# Tuning a nanobody against DNA polymerase III subunit chi

The target was the chi subunit of DNA polymerase III, the bacterial replicative polymerase, from Verticiella. The binder was a 116-residue nanobody, numbered here sequentially along its chain. All structures and outcomes below came from computational prediction, and none was tested experimentally.

Target sequence: MADVHFSFNAPDRLLTACHLAAAHYREGGRLAVYCSDKRRLHAYNRLLWEYERGAFVPHLPAADPLAERTPIVLYDSPPPAEARIVLNLDDACVPEAQAYERILEVVGGGDAERERARRRWRDYQQAGHTIHRQDIANAE

Starting nanobody: EVKLVESGGGLVQPGGSLRLSCAASGSLSLIEDVGWYRQTPGKQRDLVADITSRGTTDYGDSVKGRFTISRDNTKNTVYLQMNSLKPEDTAVYYCYGLTEDLEEYWGQGTQVTVSS

Co-folded model of the target and the binder:
């Protein structure tokens, strides 16, 4: 069983995910970012370098030999259980979510994304995970 | 402040039919996903059916083809037509709603018993 945290009312899912990764890094934490859609993960990788002047968040793809020493690691397949905390950018739930301590979910704008997020919510609920919600409208 | 109230549960023989209703006290249009879960003692709630504000439906595998969900936003009511009922369908049926802001609403539940 994992703790699943949904941040909703985000104007932009990827941008909000950048802020979450930065916050995690500033607190000295490690974060796995998961997305099976390689195009989306590539866009996120680029955005994380560029989204805010002066924000510097060290991150690498999991395939990079230095990834084990990097606080934010990008996965196009399910992260290892040792990651403990997974930020989900996929359309579906994180596979084998029970293996992780915490899952961070972001609900961006647009009807299709909101509908997919409600489906992820129901799937996590059906699987018995504890789910929390946070309204981040205008908090970005 | 949406309140969901179920009705239509009861005792029915195998092969019979029941129609459950779920009345919303607030505007049903505020709830994007609405539907039904069921629970037998000692088990977690299982999805029976849900329907979006646009009419897209999803069904649990065990009820697909036998149950039909519909929603009427003007009457603030969601319906579950249950046909070809089996003893395995015996459970408490809960109306469930989820808003765009991921706010959950649950009804009190209605008992459905299928017994020969």

The site combined a helical surface, carrying the target's R118, R119, W121 and R122, with strand residues F6, F8 and R133. In the starting design, the nanobody's CDR1 and CDR2 loops set acidic side chains against the helical arginines, while CDR3 reached across W121 to the strands. Mutations always refer to the nanobody, and each variant was built on the running best.

## 1. D58E

The binder's D58, in CDR2, formed a salt bridge with the target's R119. Under D58E, the interface was predicted to become stronger, and this variant became the running best.

E58 kept the bridge to R119 and added one to R122. Glutamate carries the same charge one methylene farther out, which probably let it reach both arginines.

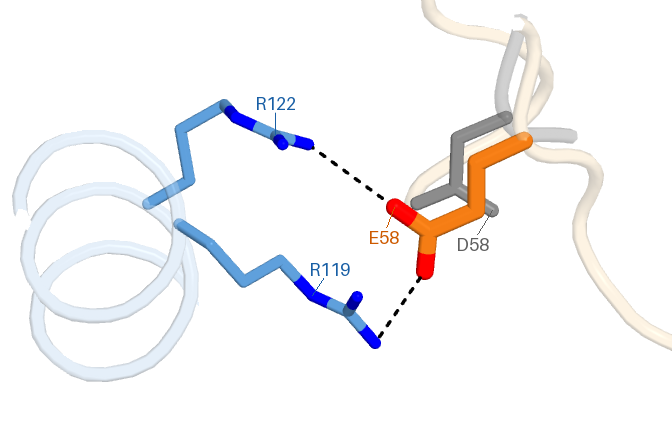
D58E beside the target's R119 and R122, with the old side chain in gray, the new one in orange and target residues in blue. Only one of the repeated predictions is pictured each time, with dashes for its possible hydrogen bonds; the text follows the consensus of the predictions, so the two can differ.

## 2. T56I/T99I/D101K

The binder's T56, in CDR2, had no steady contact. In CDR3, T99 grazed the target's R118, while D101 rested against F8 and made a backbone hydrogen bond to R133. These mutations made for a much worse predicted binder.

The complex could not be modelled with confidence. A lysine near R133 may have been repelled, but either isoleucine could also have been responsible.

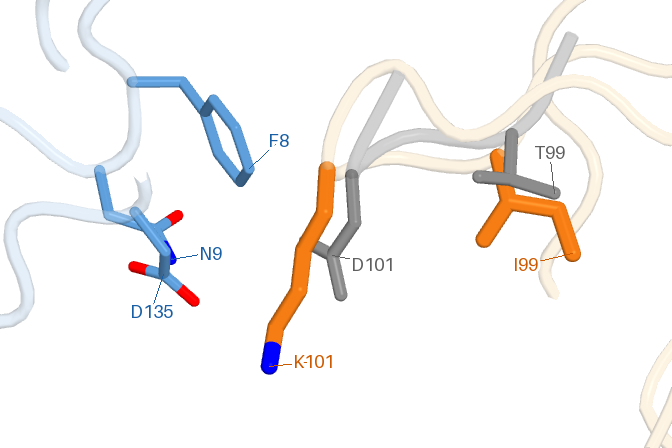
D101K and T99I, with the target's F8, N9 and D135.

## 3. D101G/L102A

Next to D101 and its contacts with the target's F8 and R133, the binder's L102 nestled against F6, R118 and W121. Carrying D101G/L102A, the nanobody was expected to bind far worse than the running best.

No reliable binding mode emerged. Alanine would leave much of the leucine's hydrophobic space empty, and glycine could loosen the loop, though their effects could not be separated.

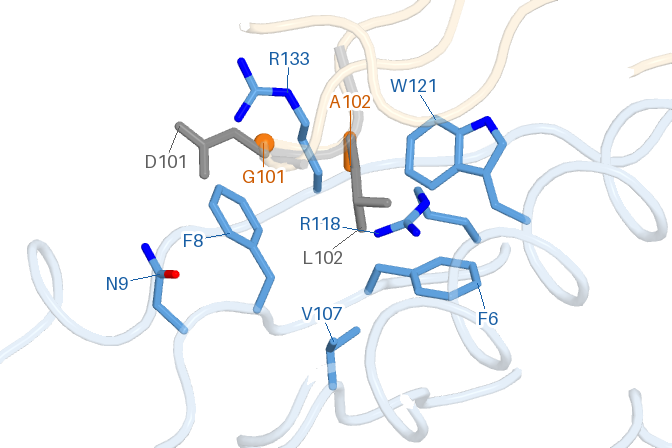
L102A and D101G laid onto the earlier design's pose, with the target's F6, F8, N9, V107, R118, W121 and R133.

## 4. T56I/L98G/E100L

The binder's T56 had no regular partner. In CDR3, L98 lay against the target's R118 and W121, and E100 formed a salt bridge with R114 in the running best. This variant performed far worse in the prediction.

Its placement on the target was uncertain. Glycine would strip away the nonpolar surface covering W121 and the stem of R118, a plausible cost, but the other mutations may have contributed.

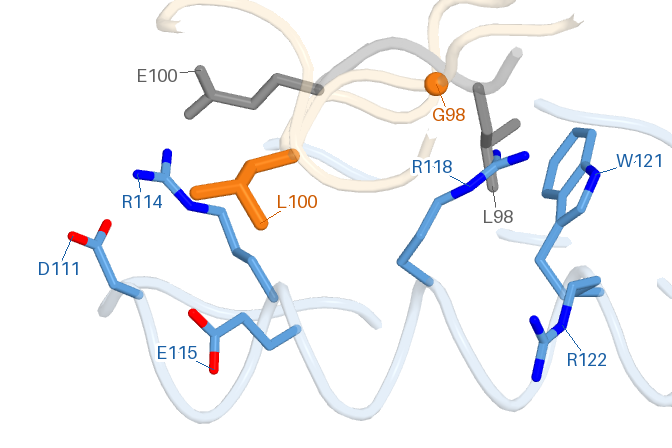
E100L and L98G, with the target's D111, R114, E115, R118, W121 and R122.

## 5. T56L/E103D

The binder's T56 made no lasting contact, and E103, in CDR3, only brushed the target's R133. In silico, T56L/E103D was expected to lower affinity sharply.

The prediction did not settle on a trustworthy complex. Such sparse original contacts did not explain so large a loss.

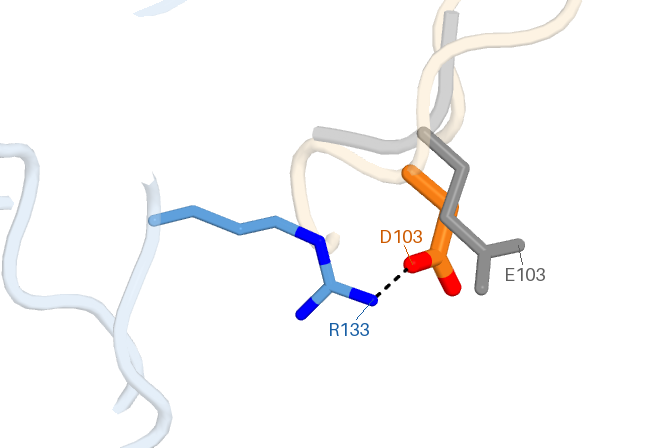
E103D beside the target's R133.

## 6. D33P

The binder's D33, in CDR1, lay against the target's R118 and formed salt bridges with both R118 and R122. Under D33P, the modelled interface became much weaker.

No dependable arrangement was found, and here a single mutation was responsible. Proline removed the charge that paired with those arginines, and its ring may also have distorted the backbone.

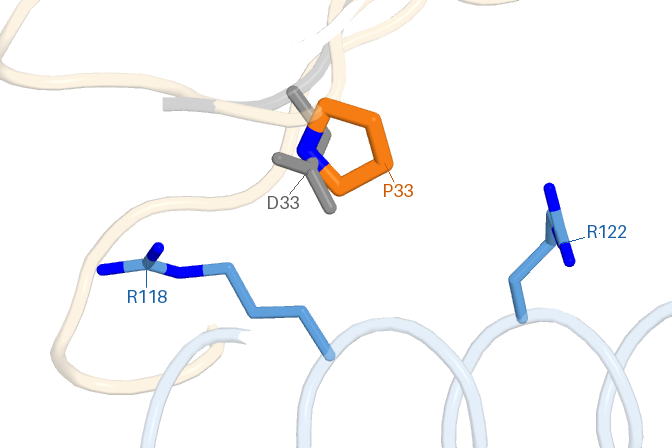
D33P with the target's R118 and R122.

## 7. Y96N/E100I

At the base of CDR3, the binder's Y96 leaned on the target's R122, while E100 paired with R114. Against the target, Y96N/E100I made for a far poorer predicted binder.

The nanobody could not be placed confidently. An aromatic ring offers arginine a broad face that asparagine lacks, so Y96N may have been costly, although E100I was not ruled out.

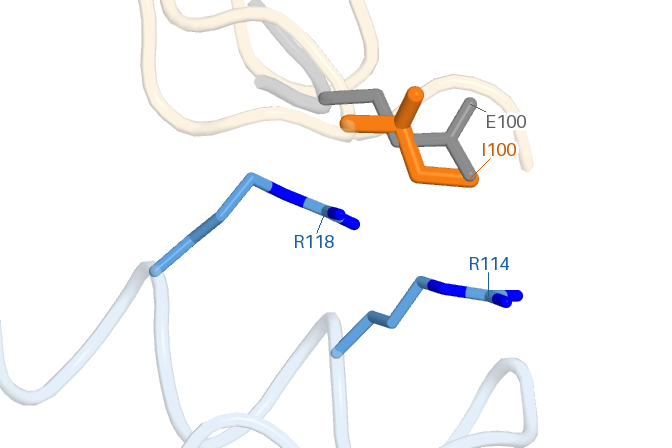
E100I with the target's R114 and R118.

## 8. E32D/D50L/E58T

The binder's E32, in CDR1, touched the target's R118. In CDR2, D50 formed a salt bridge with R122, and E58 bridged R119 and R122. Carrying these mutations, the nanobody was predicted to bind about like the running best, which stayed in place.

D32 gained a salt bridge to R118, L50 kept only uncharged contact with R122, and T58 had no steady partner. Gains may have offset losses. Either way, the CDR2 salt bridges appeared dispensable in this combination.

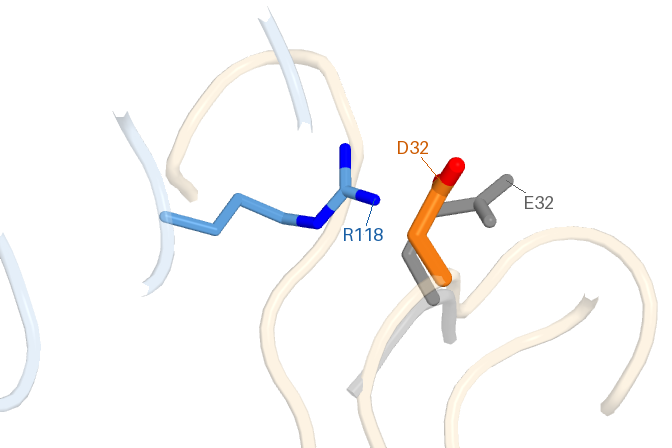
E32D beside the target's R118.

## 9. T99I/D101E/E103L

In the binder's CDR3, T99 and E103 lightly touched the target's R118 and R133, respectively, and D101 met F8 and R133. The T99I/D101E/E103L variant was computed to perform far worse than the running best.

There was no credible complex to inspect. Position 101 stayed acidic, so that charge alone could not preserve the interface. Together, the changes may have upset the shape of the loop.

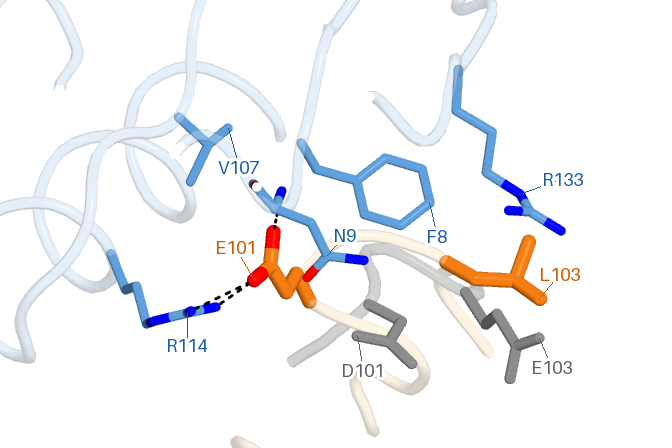
D101E and E103L, with the target's F8, N9, V107, R114 and R133.

## 10. E32R/Y96W

The binder's E32 sat against the target's R118, and Y96 against R122. In silico, E32R/Y96W lowered the expected affinity greatly.

The binding mode became uncertain. Arginine would bring a like charge up to R118, and tryptophan might crowd the space beside R122. Either or both could have mattered.

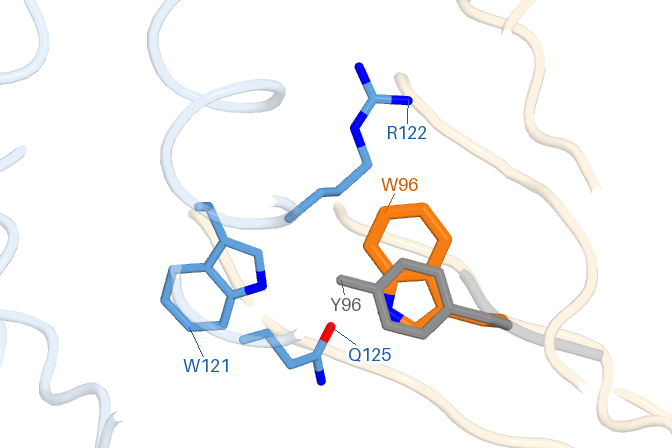
Y96W with the target's W121, R122 and Q125.

## 11. L102W

The binder's L102 occupied a largely nonpolar patch formed by the target's F6, W121 and the stem of R118. Under L102W, the interface was predicted to become weaker.

W102 contacted F8, V107, A117, R118, W121 and R133, with a backbone hydrogen bond to R133, but no longer met F6. Elsewhere, the binder's R54 gained a salt bridge to D111, and E100 and E104 gained hydrogen bonds to R114 and Q125, respectively. Meanwhile, D101 lost its contact with F8. The bulky indole may have shifted the loop unfavorably, a reminder that more contacts need not mean a better fit.

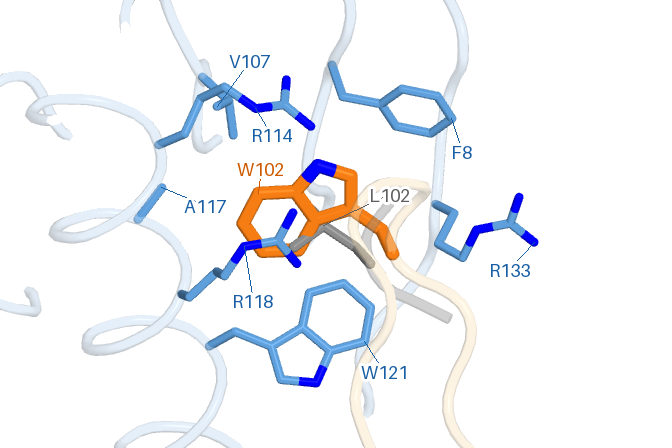
L102W with the target's F8, V107, R114, A117, R118, W121 and R133.

## 12. E32D/D33Q

The binder's E32 and D33 both touched the target's R118, with D33 supplying salt bridges to R118 and R122. E32D/D33Q made for a much worse binder in the prediction.

No convincing complex formed. Because E32D had been tolerated in variant 8, suspicion fell on D33Q, whose neutral amide could not replace the charge pairing.

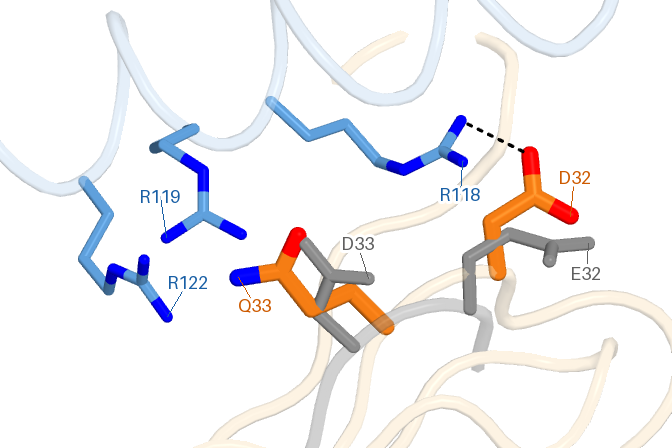
D33Q and E32D, with the target's R118, R119 and R122.

## 13. E32W/Y96D/E100Q

The binder's E32, Y96 and E100 contacted the target's R118, R122 and R114, respectively. Carrying E32W/Y96D/E100Q, the nanobody was modelled as binding far worse than the running best.

Its position could not be established. Every replacement of Y96 had accompanied a large loss, hinting that tyrosine suited this spot, but none was tested alone.

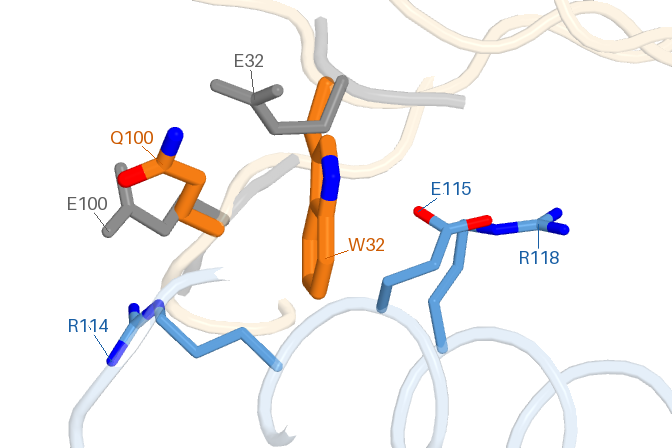
E32W and E100Q, with the target's R114, E115 and R118.

## 14. D33S/L102S

The binder's D33 bridged the target's R118 and R122, while L102 lay against F6, R118 and W121. This variant's predicted performance fell far below that of the running best.

The modelled placement was unreliable. Serine offers neither a charge for the arginines nor a greasy surface for the aromatics, so both parts of the interface probably suffered.

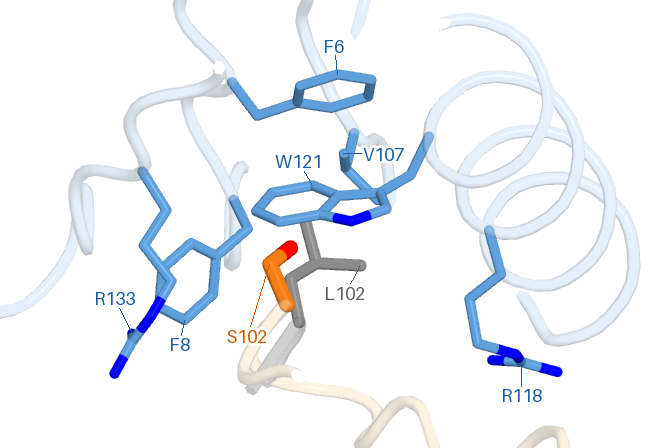
L102S laid onto the earlier design's pose, with the target's F6, F8, V107, R118, W121 and R133.

## 15. D33G

This mutation removed the binder's D33 side chain, the partner of the target's R118 and R122. In silico, D33G was expected to reduce affinity steeply.

Again, no well-defined complex resulted. Glycine and proline both perturb backbones, but with the glutamine and serine variants also faring badly, the simplest shared explanation was loss of the carboxylate.

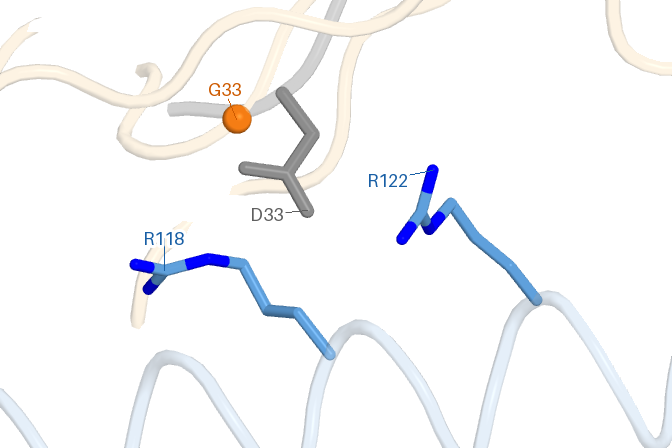
D33G with the target's R118 and R122.

## 16. E32K/E103D

The binder's E32 rested on the target's R118, and E103 skimmed R133. Under E32K/E103D, the computed interface became weaker.

K32 still touched R118, and D103 formed a salt bridge with R133. The binder's T52 gained a hydrogen bond to E115, and E104 one to Q125, but D101 lost its backbone bond to R133. That loss, or repulsion between K32 and R118, may have outweighed the gains. Since the complex held together here, E103D alone seemed unlikely to explain variant 5.

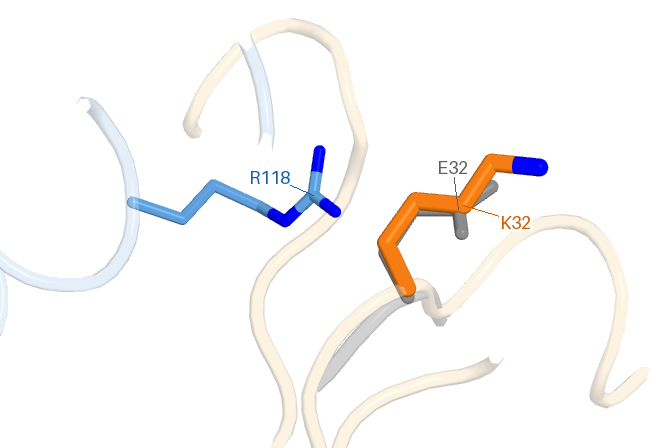
E32K beside the target's R118.

## 17. E100R/L102F

The binder's E100 formed a salt bridge with the target's R114, and L102 contacted F6, R118 and W121. E100R/L102F made for a better predicted binder and became the running best, with D58E retained.

F102 lay against F8, V107, A117, R118 and W121, and its backbone hydrogen-bonded to R133. R100 gave up the salt bridge and sat near the like charge of R114, so that bridge was apparently not essential. Phenylalanine may have filled the patch better than leucine without tryptophan's bulk, although neither mutation was tested alone.

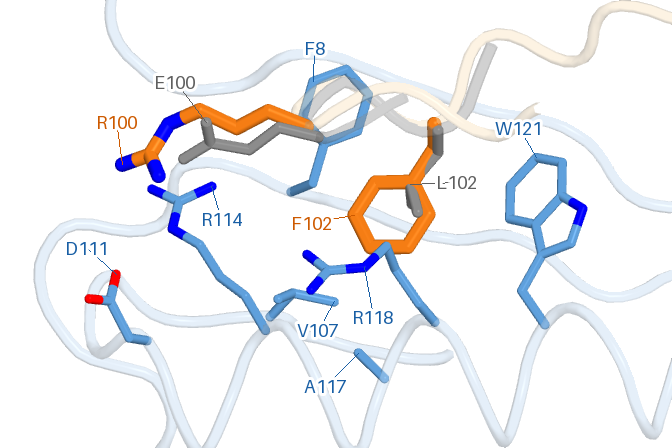
L102F and E100R, with the target's F8, V107, D111, R114, A117, R118 and W121.

## 18. E32D/R54S/D101N

The binder's E32 touched the target's R118, R54 in CDR2 grazed D111, and D101 met F8 and R133. Carrying E32D/R54S/D101N, the nanobody was predicted to bind better than the running best, and all three mutations were kept.

D32 formed a salt bridge with R118, as in variant 8. N101 preserved the F8 and R133 contacts and added a hydrogen bond to N9. S54 and T56 hydrogen-bonded to E115, and T52 settled against it, although E58 now lay near the like charge of D123. The small serine may have let CDR2 approach E115, but the credit could not be divided among the mutations.

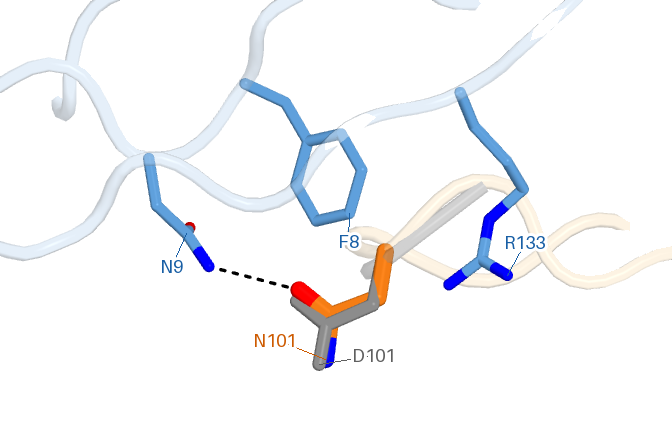
D101N with the target's F8, N9 and R133.

## What the target wants from a binder

The best design overall was variant 18, carrying E32D/R54S/D58E/E100R/D101N/L102F relative to the start. It was predicted to bind far better than the starting nanobody, with moderate confidence in the modelled interface.

Final nanobody: EVKLVESGGGLVQPGGSLRLSCAASGSLSLIDDVGWYRQTPGKQRDLVADITSSGTTEYGDSVKGRFTISRDNTKNTVYLQMNSLKPEDTAVYYCYGLTRNFEEYWGQGTQVTVSS

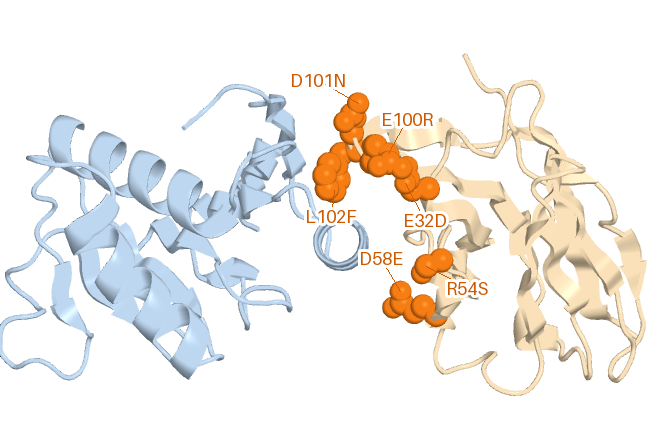
The whole final complex, with the target in pale blue, the binder in pale orange and side chains that differ from the start as orange spheres.

The predictions favored acidic side chains facing the target's R118, R119 and R122. The clearest case was the binder's D33, where every replacement accompanied a large loss. Glutamate improved on aspartate at 58, and aspartate at 32 repeatedly paired with R118. The charges at 50 and 58 seemed more negotiable than that at 33.

They also favored hydrophobic CDR3 side chains, with L98 against the target's R118 and W121, Y96 against R122, and F102 among F6, F8, V107, A117 and W121. Around this core, the best design used neutral hydrogen-bonding groups: T52, S54 and T56 for the target's E115, and N101 for N9. Backbone bonds from binder positions 101 and 102 held R133, and E104 hydrogen-bonded to W121.

The predictions argued most directly against replacing D33 or putting tryptophan at 102. From combined mutations only, they also disfavored a positive charge at 32, tiny side chains at 98 or 102, greasy ones at 56, and replacing Y96.